# Fitting a minibinder to a cation transport ATPase

The surface in question belongs to a cation transport ATPase from Alphaproteobacteria. It spans several β-strands and their neighboring helices and loops, mixing leucines and aromatic rings with polar and charged side chains. The binder that covers it is a 65-residue miniprotein.

The target sequence, which may be one domain of the protein: MALSSGGPVIVGPSGFCVDQAQSHEQGADAFVLLGSCASLSRSTDAERPAAKAVLTASVTPAASGAAPLSRSFKQLETYFRSEAGRAALSRSGNAATVKVVQTKVAGDVLLIELTDTAPLGANRVQARSWRALMQTRGRIVLLSVLGLASEPLNSTTMRMLASDFSAALRAANGGEAAG

The starting binder: MKIYIVNYAYEDKNGNLFYGSILIFSEDLDPLKVKKYIKDDTLYIKIKYKKDGKIYEKSFTFKLN

Backbone model:
């Protein structure tokens, strides 16, 4: 999905398609929702089993002239574990429902595993989630992997999806490490 | 530098979950003010934030159906 304001092209990992009806743009901000491709054509020589998940990408402008986001990863790991950071990760804005389980730095991507026990959506999505924070094409992008409560995924599968999503996004945008 | 995330979620009468996140990138410590409401199957989100001593507002609308 090419954003009308410019910035990154949003693509999913193999087997995931953009849901344009549930995706929104406003100015340089965007929210992109992805689900499993509706057609069986996602299986044309598809070498990977499609996990049932909802993927999201939240996009905002990077600060002009700021250092690359990766220079702030240690500060962001501390921030996301703080009360304010957990509230920011929460579906309900409530830090008490969020636990940051782990963080991993993979090159210029910050991966975050969390649980959110907020009651809204709890019968639809798993409490466990993996996020990926990255920068590309002058935008900060927060990627999310949301498992379905009816078919829960283990942490390793969700992390691999988050990594595959970040890699697909990087590859579609020229493979640039920062910028 | 801080990233503020404004999550929203809405479940319609058919059980469809509408979920999303809005990022606010701020370098100051001034408080965020967020208003969310639904009118005529449209979700409205207004976010006031402070950056470099100035007040900014972002407004978002999402059709739910």
């Amino acid at each position: 999905m090419a954003l009308s304001s410019g910035g990154p092209v949003i693509v999913g990992p193999s087997g995931f398609c953009v849901d344009q009806a549930q995706s929104h743009e406003q100015g340089a901000d965007a929210f992109v929702l992805l689900g499993s491709c509706a057609s069986l054509s996602r299986s044309t020589d598809a070498e990977r089993p499609a996990a049932k998940a909802v993927l999201t990408a939240s996009v905002t402008p990077a600060a002009s002239g700021a250092a690359p986001l990766s220079r702030s990863f240690k500060q962001l790991e501390t921030y996301f574990r703080s009360e304010a950071g957990r509230a920011a990760l929460s579906r309900s804005g409530n830090a008490a429902t969020v636990k940051v389980v782990q963080t991993k730095v993979a090159g210029d991507v910050l991966l975050i595993e969390l649980t959110d026990t907020a009651p809204l959506g709890a019968n639809r999505v798993q409490a466990r989630s993996w996020r990926a924070l990255m920068q590309t094409r002058g935008r900060i992008v927060l990627l999310s992997v949301l498992g379905l409560a009816s078919e829960p995924l283990n942490s390793t599968t969700m992390r691999m999806l988050a990594s595959d999503f970040s890699a697909a996004l990087r590859a579609a945008n020229g493979g640039e490490a920062a910028g | 530098m801080k990233i503020y995330i404004v999550n929203y979620a809405y479940e319609d009468k058919n059980g469809n979950l509408f979920y999303g996140s809005i990022l606010i990138f701020s370098e100051d410590l001034d408080p965020l003010k967020v208003k969310k409401y639904i009118k005529d199957d449209t979700l409205y989100i207004k976010i006031k934030y402070k950056k470099d001593g100035k007040i900014y507002e972002k407004s978002f609308t999402f059709k739910l159906n």

All structures and binding outcomes here are predicted by computer, and none has been measured in a lab. Each design adds mutations to the best design so far. At first that is the starting binder, which cannot be placed reliably on the target.

## 1. What does N7E+S21A do?

The pair is predicted to destabilize the complex, so it is dropped. N7E adds a negative charge to the binder's first strand, and S21A removes a hydroxyl from its second. Neither version has a dependable position on the target, so contacts cannot explain the difference.

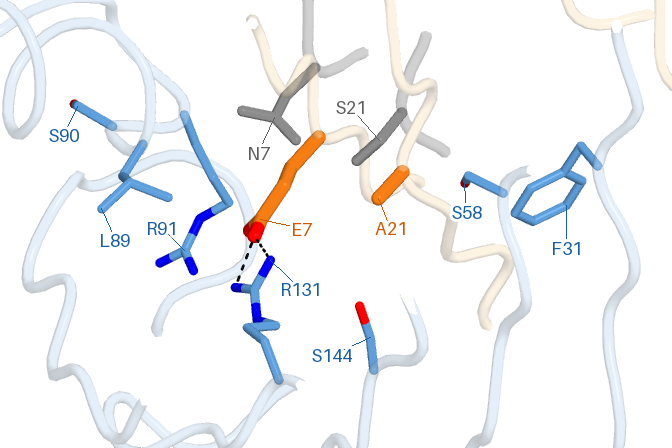
N7E+S21A near target S58, R91 and R131, with old side chains in gray, new ones in orange and target residues in blue. Only one of the repeated predictions is pictured each time, with dashes for its possible hydrogen bonds; some don't hold up in repeat predictions, and the text doesn't count them.

## 2. How does Y19S+F25K fare?

This design is also predicted to destabilize the complex and is set aside. Two rings on the binder's second strand give way to a small polar side chain and a charged one. Losing hydrophobic surface may be the cost, though the binding arrangement remains uncertain.

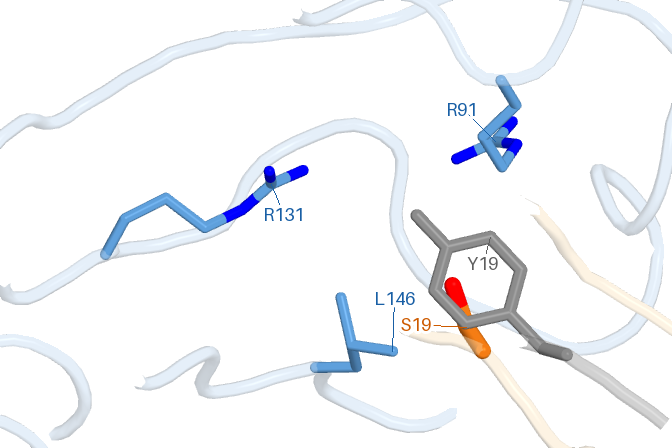
Y19S with target R91, R131 and L146.

## 3. What about L23Y+F62H?

A less stable complex is predicted, and the starting binder stays. The binder's second strand gains a bulky ring, while a ring on its fifth becomes smaller and more polar. There are still no trustworthy contacts to interpret.

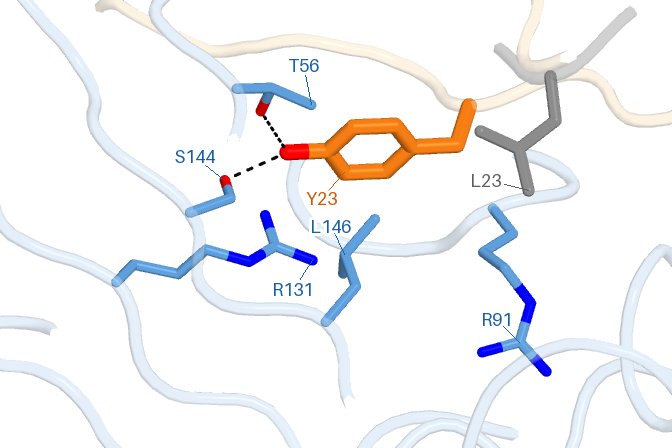
L23Y near target T56, R131 and L146, with the old binder overlaid on the new pose.

## 4. What comes of Y10E+Y19F?

These mutations are predicted to stabilize the complex, and both carry forward in the best design so far. The binder now takes a defined position. Its F19, on the second strand, rests against target F31 and L33, while its E10, on the first, makes no consistent contact.

Phenylalanine is tyrosine without the hydroxyl, which plausibly suits those nonpolar neighbors better than either tyrosine or the serine of design 2. Y10E could still help indirectly, so the credit belongs to the pair.

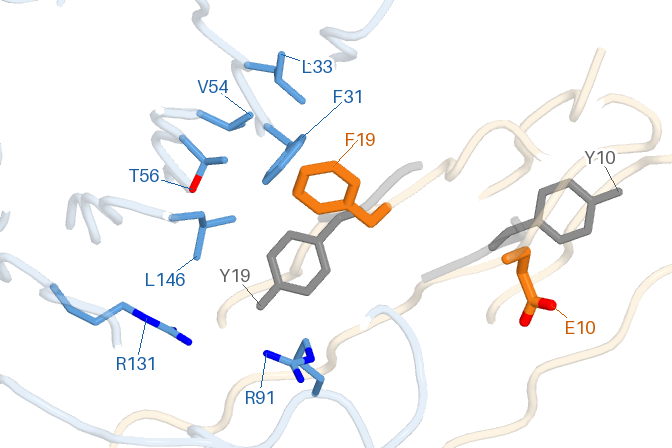
Y10E+Y19F with target F31, L33, V54 and T56.

## 5. What happens with I3F+P31L?

The pair is predicted to destabilize the complex severely and is discarded. Beforehand, I3 on the binder's first strand nestles against target L76 and L133 and makes a backbone hydrogen bond to target Y79. Afterward, the binder has no reliable placement. A ring may fit poorly there, or replacing binder P31, which has no steady target contact, may disturb the third strand.

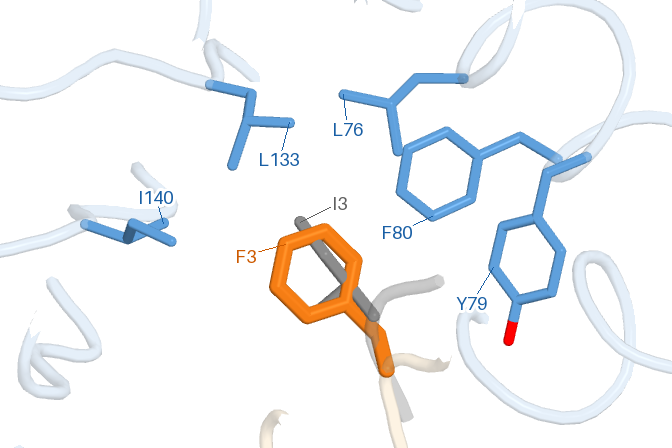
I3F among target L76, Y79, F80 and L133.

## 6. Does N16M+L23F change the picture?

Yes, it is predicted to destabilize the complex greatly, so design 4 stays. There, binder L23 lies against target S58, T60 and L142, with a backbone hydrogen bond to T60, while binder N16 only grazes target R124. The mutant loses its defined position. The more closely surrounded L23 is the likelier sensitive site, though the two mutations are not separated.

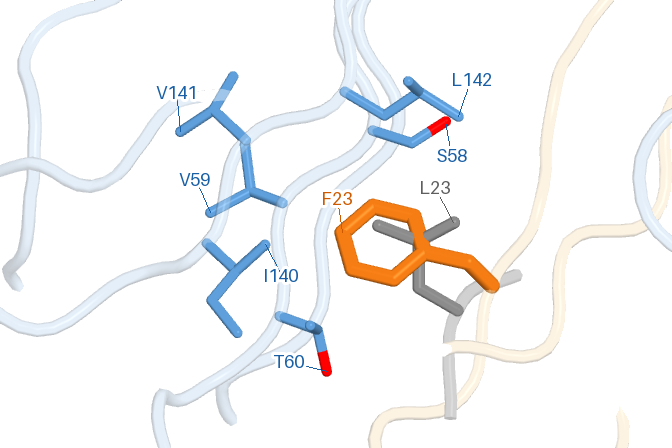
L23F beside target S58, T60 and L142.

## 7. Where does S21H+S59T lead?

It leads to a predicted destabilization and is not kept. Binder S21 hydrogen-bonds to target S58, whereas histidine merely brushes target F31, S58, R131 and S144. On the binder's fifth strand, T59 preserves the backbone hydrogen bond to target Q26.

Elsewhere, binder M1 loses target S72, and binder Y8 loses its packing and hydrogen bond with target H24. The larger histidine may both give up a polar contact and nudge the binder out of line.

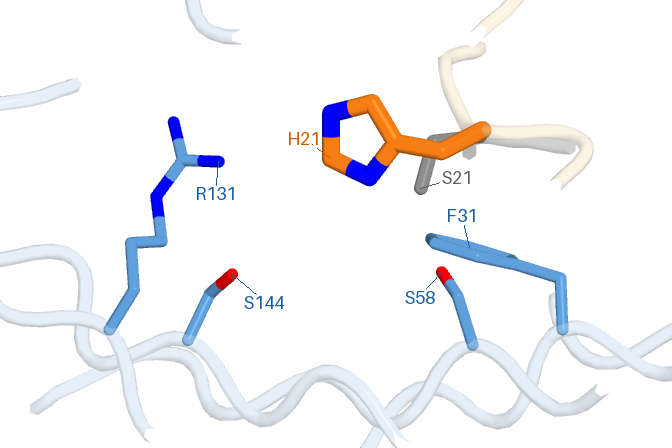
S21H with target F31, S58, R131 and S144.

## 8. What is the effect of L17Q+F18Y?

Strong destabilization is predicted, and both mutations are dropped. In the best design so far, second-strand residues L17 and F18 lean on target R124 and H24, respectively. Both replacements are more polar, which may weaken that packing, but the new binder's position is too uncertain to tell.

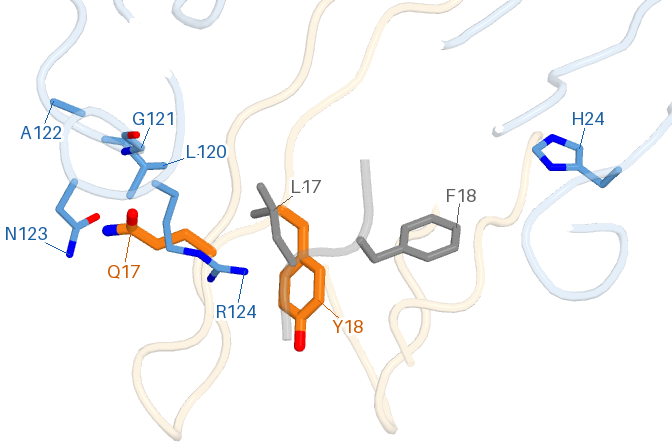
L17Q+F18Y near target H24, L120 and R124.

## 9. How does the complex respond to I3Y+F60N?

It is predicted to be far less stable, so this design is abandoned. Binder I3, next to target L76 and L133, again becomes a ring. Binder F60, on the fifth strand, loses the ring that lies against target Q26 and D29. Either change could explain why no clear binding arrangement survives.

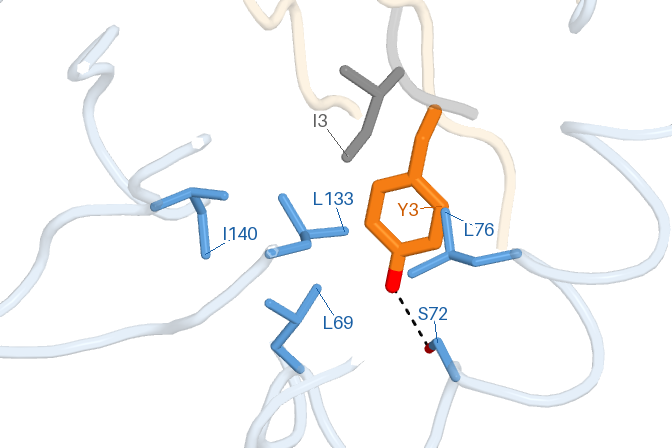
I3Y among target L69, L76, L133 and I140.

## 10. What does N16Y+L23F bring?

This combination is predicted to destabilize the complex sharply and is not retained. As in design 6, the binder cannot be placed with confidence. Methionine and tyrosine at binder position 16, near target R124, give similar results, which casts suspicion on the shared L23F.

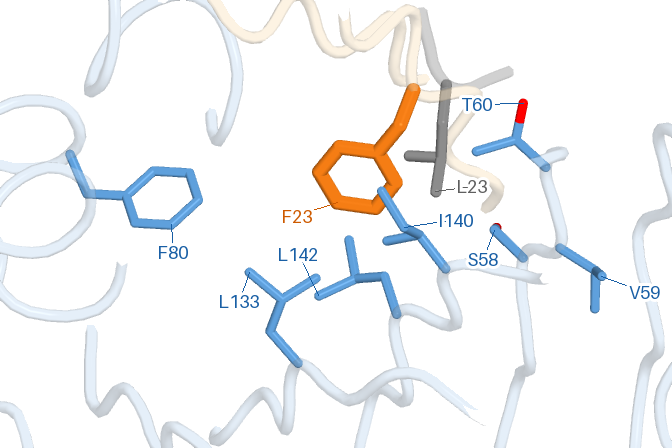
L23F with target S58, T60, I140 and L142.

## 11. How does L17F+L23Y turn out?

The prediction is a heavily destabilized complex, leaving design 4 in place. Two second-strand leucines become aromatic, one at target R124 and the other at target S58, T60 and L142, and no dependable pose remains. A rigid ring at binder position 23 might hold the chains too far apart for the backbone hydrogen bond to target T60.

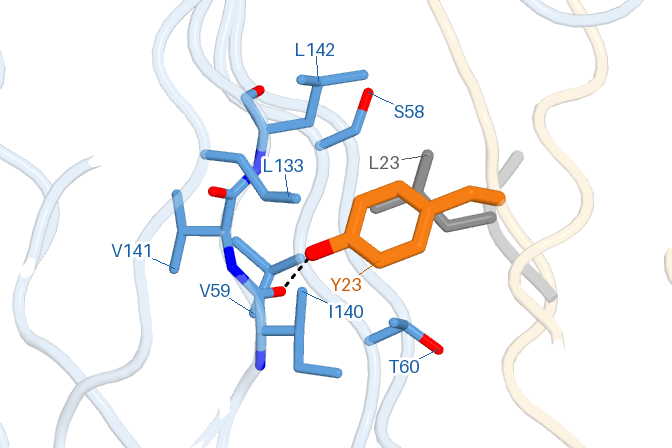
L23Y beside target S58, V59, T60 and L142.

## 12. And what of L17F+L23F?

It too is predicted to destabilize the complex greatly and is dropped. It differs from design 11 only by the hydroxyl at binder position 23, and removing that group does not restore a defined pose. Shape therefore seems a likelier problem than polarity near target L142, although L17F may contribute in both designs.

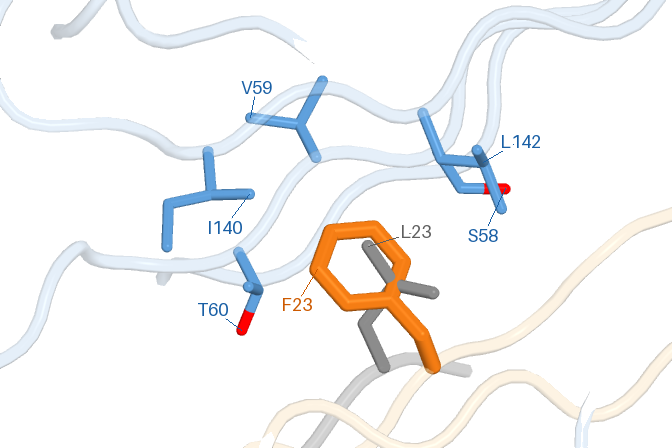
L23F near target S58, V59, T60, I140 and L142.

## 13. What follows from K2A+G15D?

The mutations are predicted to destabilize the complex, and neither is kept. On the binder's first strand, A2 still touches target Y79, as lysine does. On the second, G15 makes a backbone hydrogen bond to target R124, which dwindles to a glancing contact with aspartate. Binder Y8 also loses its hold on target H24.

Aspartate forms no salt bridge with the nearby arginine. Glycine's backbone freedom may be worth more here than an opposite charge.

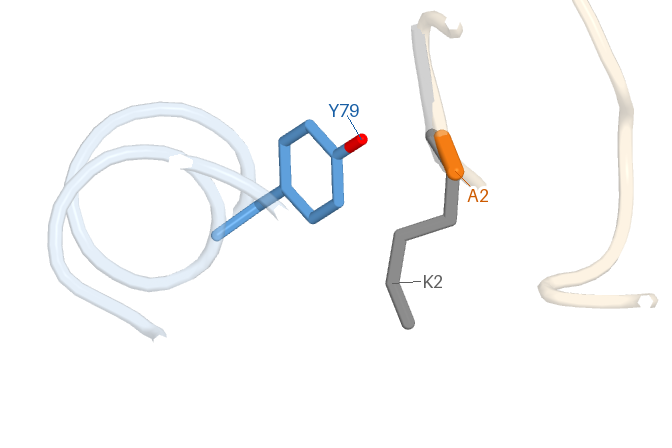
K2A next to target Y79.

## 14. Does I5V+N7D make a difference?

It is predicted to destabilize the complex, so design 4 stands. On the binder's first strand, I5 contacts target A88, while valine contacts target L89 and L142. Binder N7 hydrogen-bonds to the backbone of target A88 and S90 and rests on R91, while aspartate instead forms a salt bridge with target R131.

Other contacts shift too. Binder F19 trades target F31 for V54, and binder L23 gains target I140. Binder I3 loses its backbone bond to target Y79, and binder F18 leaves target H24. Aspartate lacks asparagine's side-chain hydrogen-bond donor, and the salt bridge may not repay the rearrangement.

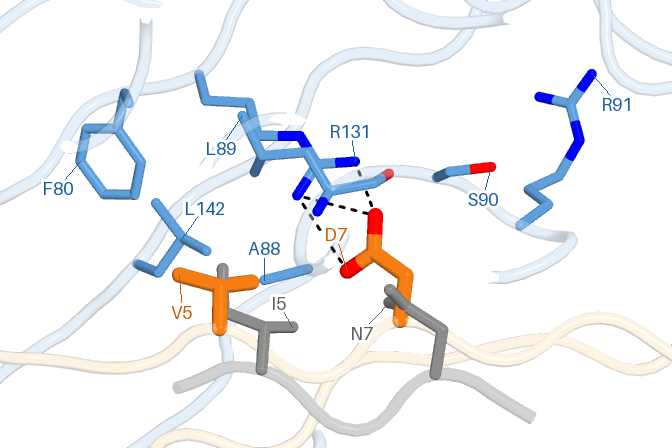
I5V+N7D with target A88, L89, S90, R91 and R131.

## 15. What does I5L+L23Y do?

A large destabilization is predicted, and the pair is discarded. I5L moves a side-chain branch next to target A88, while L23Y again puts a ring where leucine meets target S58, T60 and L142. The binder's placement becomes uncertain, as with the earlier rings at its position 23, though I5L may share the blame.

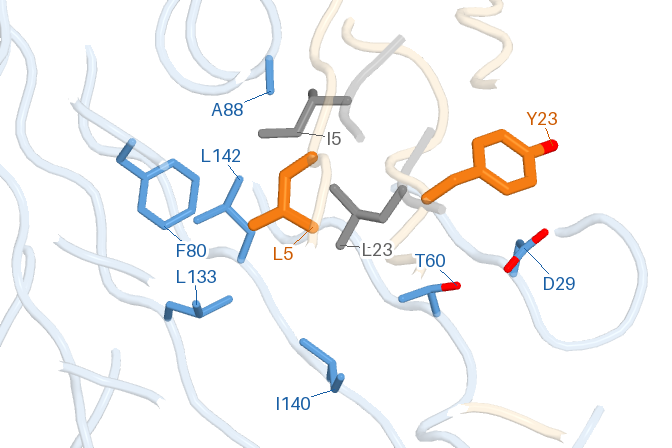
I5L+L23Y among target T60, F80, A88 and L142.

## 16. How does F25Y+S26G fare?

This pair is predicted to stabilize the complex greatly and becomes the best design so far. On the binder's second strand, Y25 sits against target L69 and I140, just as phenylalanine does. Binder position 26 has no consistent target contact before or after. The gains appear farther along the strand, where binder L17 and F19 both reach target L120.

The added hydroxyl or the more flexible glycine may let the strand settle against that nonpolar loop residue. The local contacts do not explain the size of the gain, or which mutation drives it.

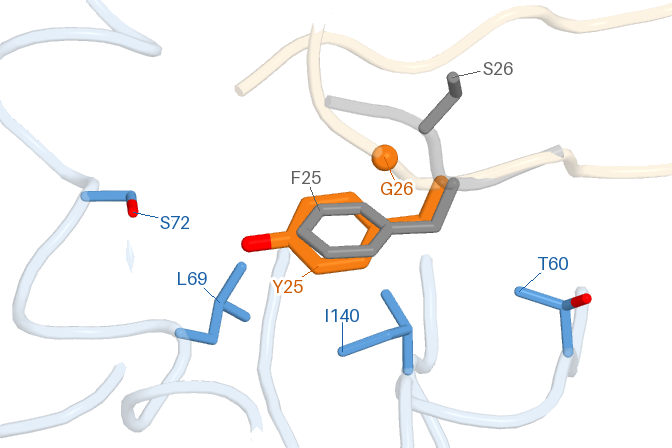
F25Y+S26G near target T60, L69, S72 and I140.

## 17. What happens with I3F+N7E?

Compared with design 16, it is predicted to destabilize the complex severely and is dropped. Binder F3 keeps isoleucine's contacts with target Y79, F80 and L133 and adds L69, L76 and I140. Binder E7 forms a salt bridge with target R131, giving up asparagine's hydrogen bond to the target S90 backbone and its packing on R91.

Meanwhile, binder L17 moves from target L120 to R124, and binder Y25 gains target A62. Binder M1 loses its backbone bond to target Q75, and binder Y8 stops packing on target H24. The longer side chains may gain local contacts at the expense of the overall fit.

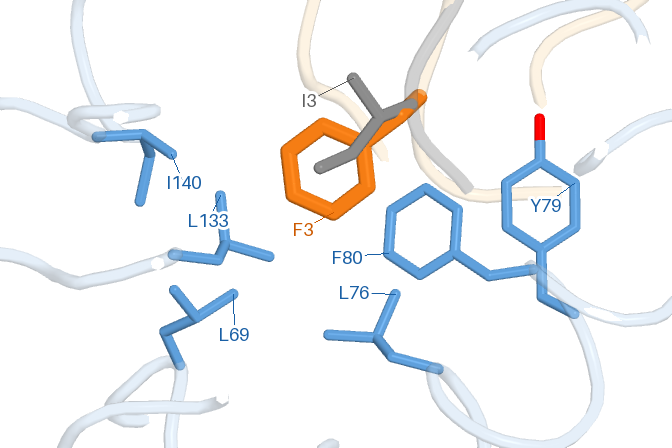
I3F among target L69, L76, Y79, F80, L133 and I140.

## What does this target want from a binder?

The best design overall is design 16, carrying Y10E+Y19F+F25Y+S26G. Its interface is modelled with confidence, and its complex is predicted to be far more stable than the starting one.

Its sequence is: MKIYIVNYAEEDKNGNLFFGSILIYGEDLDPLKVKKYIKDDTLYIKIKYKKDGKIYEKSFTFKLN

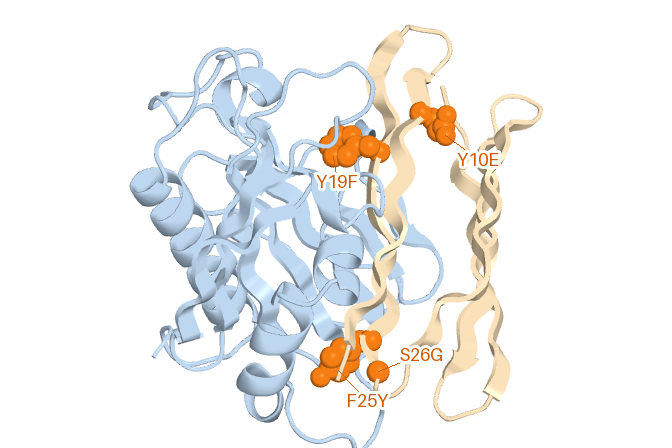
The final complex, with the target in pale blue, the binder in pale orange and side chains that differ from the start as orange spheres.

The predictions favor a largely hydrophobic second strand on the binder. That means leucine at 17 for target L120, phenylalanine at 19 for target F31, L33 and L120, leucine at 23 for target S58, T60 and L142, and tyrosine at 25, followed by glycine, for target L69 and I140. On the first strand, they favor isoleucines at 3 and 5, facing target F80, L133 and A88.

Small, neutral polar side chains appear to suit the spots in between, with binder N7 bonding to the target S90 backbone and binder S21 to target S58. In the model, binder Y8, F18 and F62 gather around target H24. Binder S59 and T61 make backbone hydrogen bonds to target Q26, and binder K58 pairs with target D29.

The predictions argue against rings at binder positions 3 and 23, acids at 7, replacing S21 or G15, and stripping the rings from 19 and 25. Because every design changes two residues, the patterns that recur with different partners deserve the most trust. They suggest that a new salt bridge or extra packing should be weighed against what the rest of the interface gives up.